The target is 3-hydroxyisobutyryl-CoA hydrolase from Pentapetalae, possibly a single domain of it.

Target sequence: MAYSSSFRLEIDQVSLINGIVMGGGAGLSMQSRFRVVTENTVFAMPETSIGLFPDVGSSYFLSRLPGQFGNILALTGAPIKGAEMLACGLATHFVPSKNFPLLENALSEVTSSDPSTISSLINKFSHTVDVKQDCAFKRLEVINRCFSRKTVEEILQSLEKEAAIGEEKWIKEAITSMKSSFPTSLQIAFRVG

Starting minibinder: MPRRRRVLLIIFIDQYIDEDGRPVWKLTVIIKDGETRREEIVDIKSDEELYRVYREAVERAAQ

The two are predicted to dock like this:
Amino acid sequence: MAYSSSFRLEIDQVSLINGIVMGGGAGLSMQSRFRVVTENTVFAMPETSIGLFPDVGSSYFLSRLPGQFGNILALTGAPIKGAEMLACGLATHFVPSKNFPLLENALSEVTSSDPSTISSLINKFSHTVDVKQDCAFKRLEVINRCFSRKTVEEILQSLEKEAAIGEEKWIKEAITSMKSSFPTSLQIAFRVG
Amino acid sequence: MPRRRRVLLIIFIDQYIDEDGRPVWKLTVIIKDGETRREEIVDIKSDEELYRVYREAVERAAQ
Repeated sequence: MAYSSSFRLEIDQVSLINGIVMGGGAGLSMQSRFRVVTENTVFAMPETSIGLFPDVGSSYFLSRLPGQFGNILALTGAPIKGAEMLACGLATHFVPSKNFPLLENALSEVTSSDPSTISSLINKFSHTVDVKQDCAFKRLEVINRCFSRKTVEEILQSLEKEAAIGEEKWIKEAITSMKSSFPTSLQIAFRVG
Repeated sequence: MPRRRRVLLIIFIDQYIDEDGRPVWKLTVIIKDGETRREEIVDIKSDEELYRVYREAVERAAQ
């Protein structure tokens, strides 16, 4: 048996997330090329987990998120549901939880591991997410408006204005989270996001 | 093009509450290398342990 030195090893990852994932598990799941979520998925990166995996590259993927989702995750640790993860690019696919066993079996039986084959396979079980305004898209507009400010202090001021106008619980929770954090931790997280 | 050995790493990550009321990570790692399939299921109680188990799995997949 002969092995060629031109032989290439490629490792591709698929993360299947049908529940709560936070901290190190959240960072780990973001290493995958394919990140599959369901209606049951809840994703969070509490402040302390951002510093636990410098090799995981949390600043890398947070800085690539559309809009200001990187800032809200980094500054507040706010939980994000599967539909929001898809909308902001944290997830690559949304698969209803009822299809997860079928997807897992199909992935386990695949005979070719190239990315286009894996993508096509996942797509067969994927659904488009209804972009109802109560979940991802309504929050996205407020997030972009508030978290695009130039300082943590300005972000807090903008969030307080929004809280005075609306009744949305997540805004008050974000304010509370940011006010309870040490200022140095917020400045580091702001530069990551 | 040189021949490629492709390994698929399937990671199922879930967090649950054990019988003592404590949060636990359940990490299922499936490594597919052609027709070869290996599966590990590990209950993990710290982020440090999770990181170590993942790194070891990646290293084994690279063998």

Every structure here is modelled, and every effect on binding is predicted from those models rather than measured.

Trial 1 makes three edits to the binder, K32L, Y51A and V58L, and predicted binding is about unchanged. On strand 2, K32 gives up hydrogen bonds to the backbone of target S108 and V110, which a leucine side chain cannot make. On the helix, A51 loses the tyrosine's contacts with target F53 and D55, while L58 only grazes the target. The starting design remains our reference, the best so far.

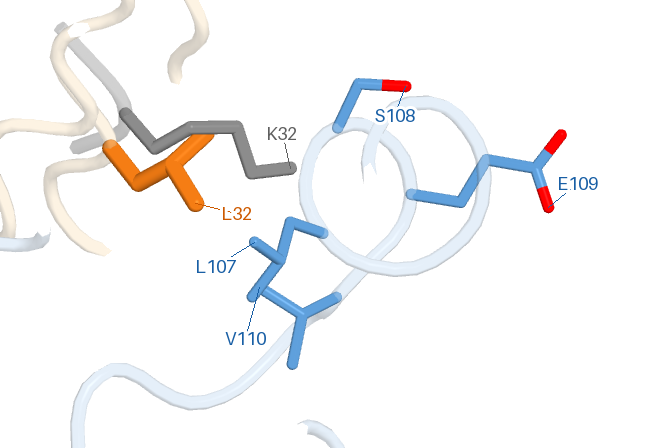
K32L beside target L107 to V110, with the old side chain gray, the new one orange and target residues blue. The close-ups each come from a single predicted structure, whose polar contacts are dashed; some don't hold up in repeat predictions, and the text doesn't count them.

Trial 2, with L9A and V58A, is predicted to bind more weakly. In the reference, binder L9 on strand 1 pairs its backbone with target D12 and V14 and rests against Q13, while binder V58 skims target I11. The variant has no reliable pose, so we can only infer that the small alanines leave useful space unfilled.

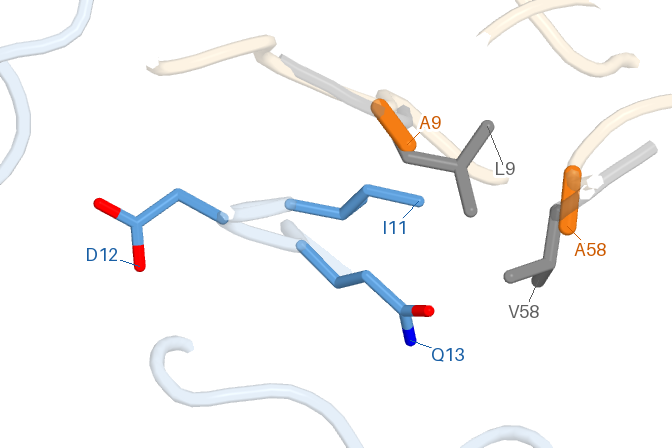
L9A and V58A with target I11, D12 and Q13.

Trial 3 combines R4L, L9Y and F12P, and the variant is predicted to bind far more weakly. Its placement is uncertain, but consider what strand 1 gives up: R4's salt bridge to target E10, and F12's packing against target L16 and F100. Proline also suits strands poorly, though we cannot single it out.

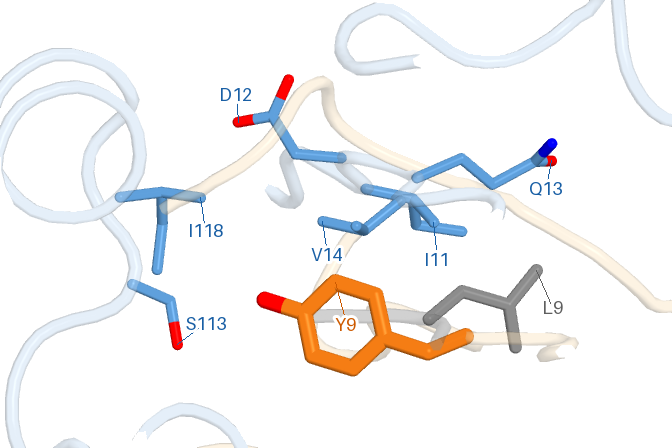
L9Y, laid onto the reference's pose, near target I11 to V14.

Trial 4 pairs R3G with K32L and is predicted to bind about as tightly as the reference. In the opening loop, R3 lies against target F7 and bonds to the backbone of target R8; glycine merely brushes them. L32 again loses the lysine's hydrogen bonds. Neither original side chain seems essential in this design.

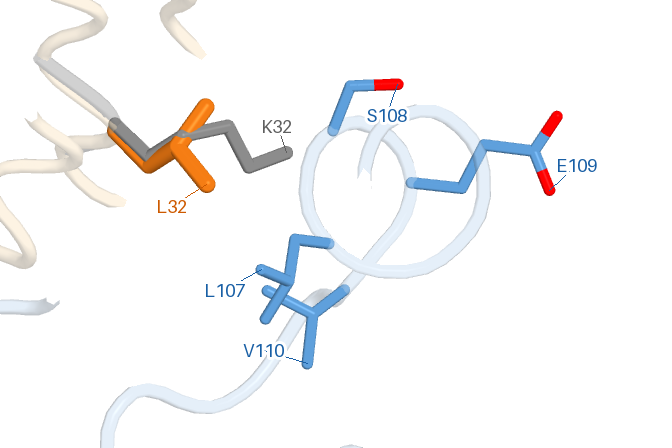
K32L next to target L107, S108, E109 and V110.

Trial 5 brings R6V, F12Y and A62V, with little change in predicted binding. V6 forfeits salt bridges to target E10 and D12, but Y12 adds contact with target E104, and V62 on the helix settles against target L9 and I11. Gains and losses may cancel, and we keep the reference.

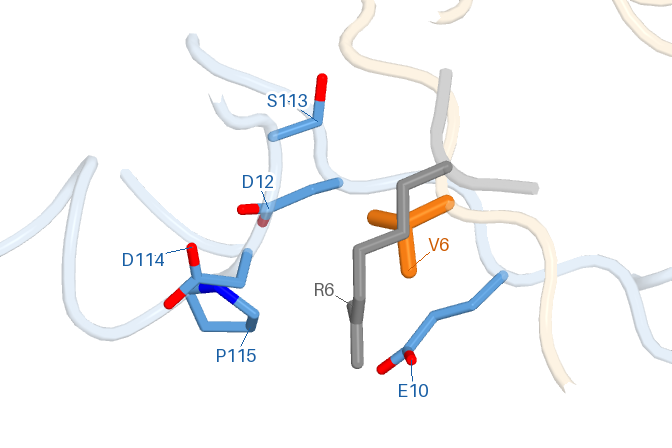
R6V among target E10, D12 and S113.

Trial 6 makes Y51A and Y54M, and this design is predicted to bind far more tightly. On the helix, Y51 reaches target F53 and D55, whereas alanine sits against target G24. Y54 hydrogen-bonds to target Q13 and touches L28; methionine trades that bond for packing across target G25, L28 and S29. Plausibly, replacing bulky rings with one small and one flexible side chain lets the helix fit this glycine-rich surface. Neither edit is tested alone, and both carry forward into the new reference.

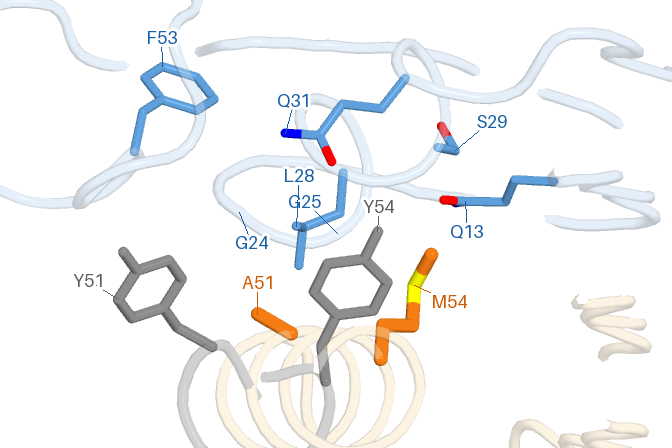
Y54M and Y51A with target Q13, G24, G25, L28, S29 and F53.

Trial 7 adds K32L and V58L, and the result is predicted to bind much more weakly. L58 now packs against target I11, but L32 loses the hydrogen bond to target V110, and binder I13 loses its backbone pairing with target N18. Both edits are tolerated in trial 1, so their cost appears to depend on the surrounding design.

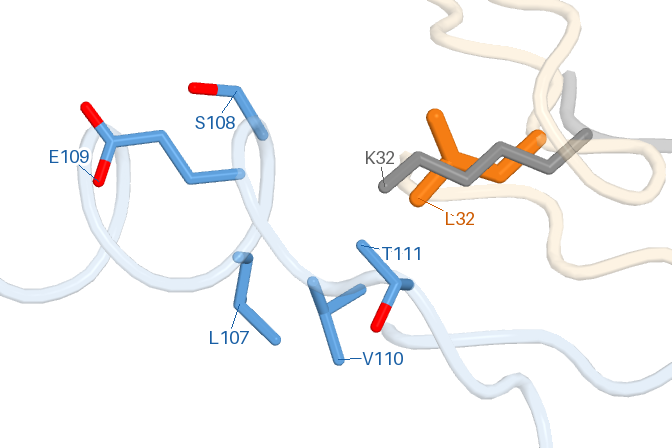
K32L alongside target L107 to T111.

Trial 8, carrying R5Y, R6I and R37Y, is predicted to bind far more weakly. Y5 preserves the arginine's contacts. I6, however, drops the salt bridges to target E10 and D12, and on strand 3, Y37 leans on target S108 instead of bonding to its backbone. Those polar losses may matter, although trial 5 tolerates losing R6 in other company.

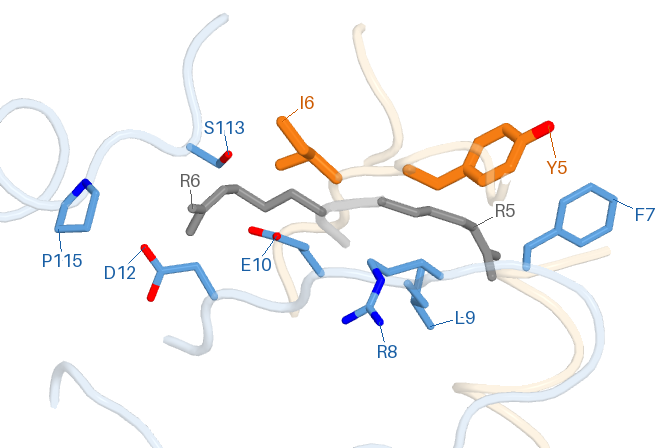
R5Y and R6I with target F7 to E10, D12 and S113.

Trial 9 introduces K32R, R37L and D47E, and predicted binding holds about level. R32 keeps the hydrogen bond to target V110 and adds contact with T111. L37 loses its bond to target S108, while E47 on the helix gains packing against target M22. Arginine seems able to do lysine's job at 32, but the reference stays.

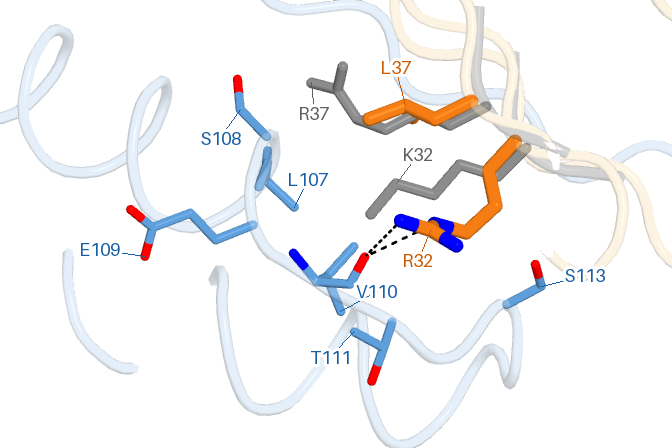
K32R and R37L beside target S108, V110 and T111.

Trial 10 takes R4Y, K32L and R55L, giving a design predicted to bind much more weakly. The edits remove side chains that bond to target E10 and V110, plus a helix arginine that grazes target L28. Without a dependable pose, the contacts cannot tell us which change matters.

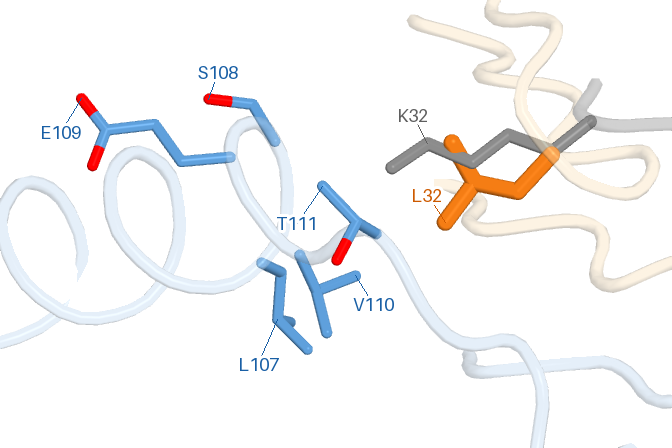
K32L and the target stretch from L107 to T111.

Trial 11, with F12E, T28L and V58I, is predicted to bind more weakly. Binder F12 lies among target L16, F100, E104 and L107; glutamate retains only the L16 packing and brings a negative charge near E104. On strand 2, L28 loses threonine's hydrogen bond to that same glutamate, while I58 remains marginal. Lost packing and charge repulsion are likely contributors.

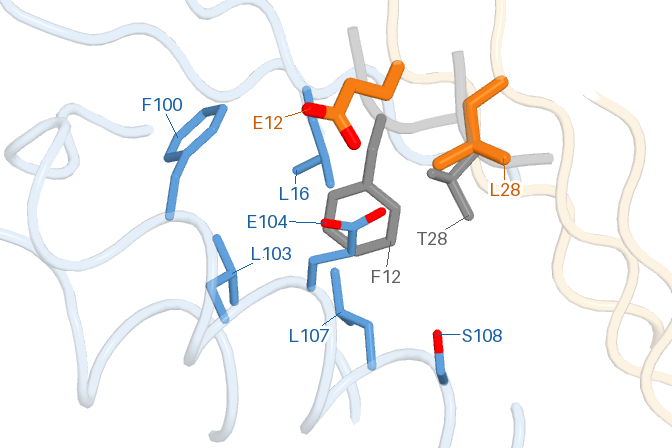
F12E and T28L with target L16, F100, E104 and L107.

Trial 12 makes R3N, A51L and A61P, and the variant is predicted to bind far more weakly. N3 keeps its backbone bond to target R8. On the helix, though, L51 leaves target G24 and P61 leaves target I11. Leucine may be too large here, and proline may distort the helix. Binder I13 also loses its hold on target I17 and N18.

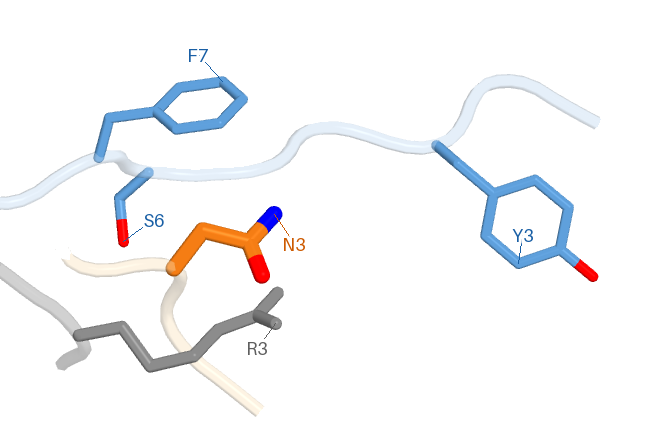
R3N near target Y3, S6 and F7.

Trial 13 combines E35D, R37K and R55L, and is predicted to bind more tightly. K37 keeps the bond to the backbone of target S108, and also bonds to its side chain and forms a salt bridge with E109. L55 nestles against target L28, a hydrophobic partner the arginine hardly reaches. Loop position 35 makes no lasting contact either way. We cannot divide the credit, and all three edits enter the new reference.

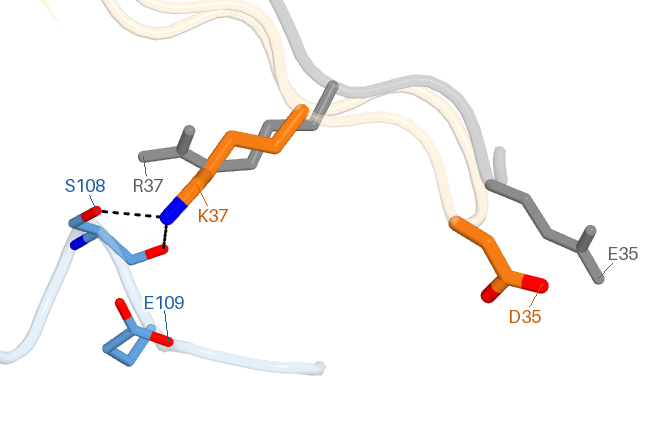
R37K and E35D with target S108 and E109.

Trial 14 brings R3G, D14N and E39I, leaving predicted binding much the same. G3 bonds through its backbone to target R8, and N14 on strand 1 retains the hydrogen bond to target N18. On strand 3, I39 removes a like charge near target E104, but binder K37 loses its salt bridge, perhaps offsetting that relief. The reference stands.

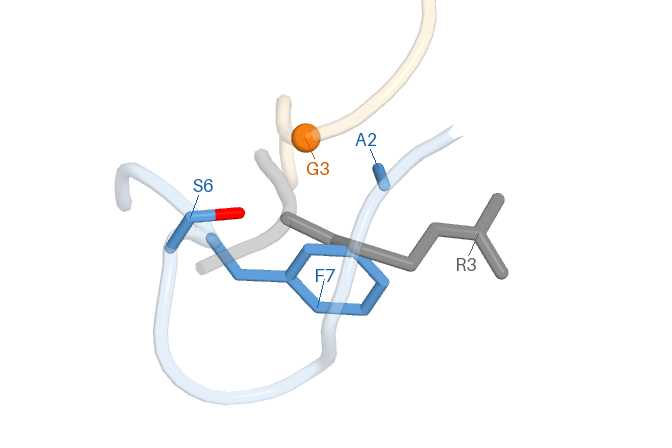
R3G beside target A2, S6 and F7.

Trial 15 uses R4Y, K32L and I44T, and this design is predicted to bind far more weakly. Y4 touches target R8 and E10 without a salt bridge, and L32 loses the bonds to target S108 and V110. Position 44 on strand 3 stays off the interface, while binder I10, F12 and I13 shed some packing. As in trial 10, the lost polar contacts are reasonable suspects.

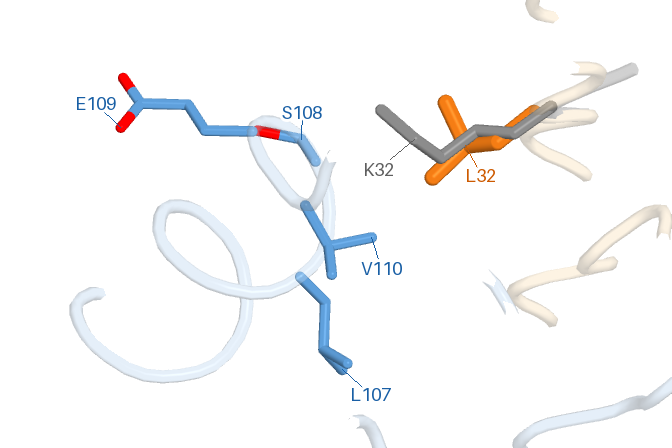
K32L facing target L107 to V110.

The best design overall is therefore that of trial 13, carrying E35D, R37K, Y51A, Y54M and R55L. It is predicted to bind far more tightly than the start, with a confidently modelled interface.

Final sequence: MPRRRRVLLIIFIDQYIDEDGRPVWKLTVIIKDGDTKREEIVDIKSDEELARVMLEAVERAAQ

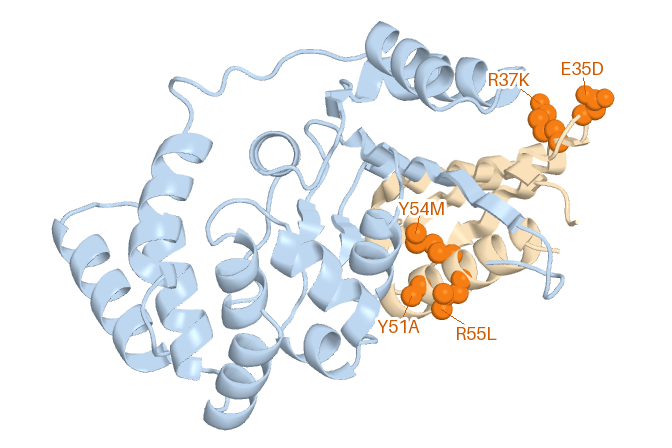
The final complex, with the target pale blue, the binder pale orange and side chains that differ from the start as orange spheres.

So what does this target want? The predictions favor a binder strand whose backbone, from R5 to Q15, pairs with target R8 to N18. Along it, they favor hydrophobic packing from L9, I10 and I13, an aromatic ring at 12, and arginines at 4 and 6 facing target E10.

On the binder's helix, they favor a small alanine at 51, a flexible methionine at 54 and a leucine at 55, against target G24, G25, L28 and S29. At 32 and 37, they favor positively charged hydrogen-bond donors facing target S108 to V110, although some variants tolerate losing one.

Remembering that these edits come in groups, the predictions argue against proline in the pairing strand or helix, negative charge at 12, renewed bulk at 51, and leucine at 32 once the helix carries A51 and M54.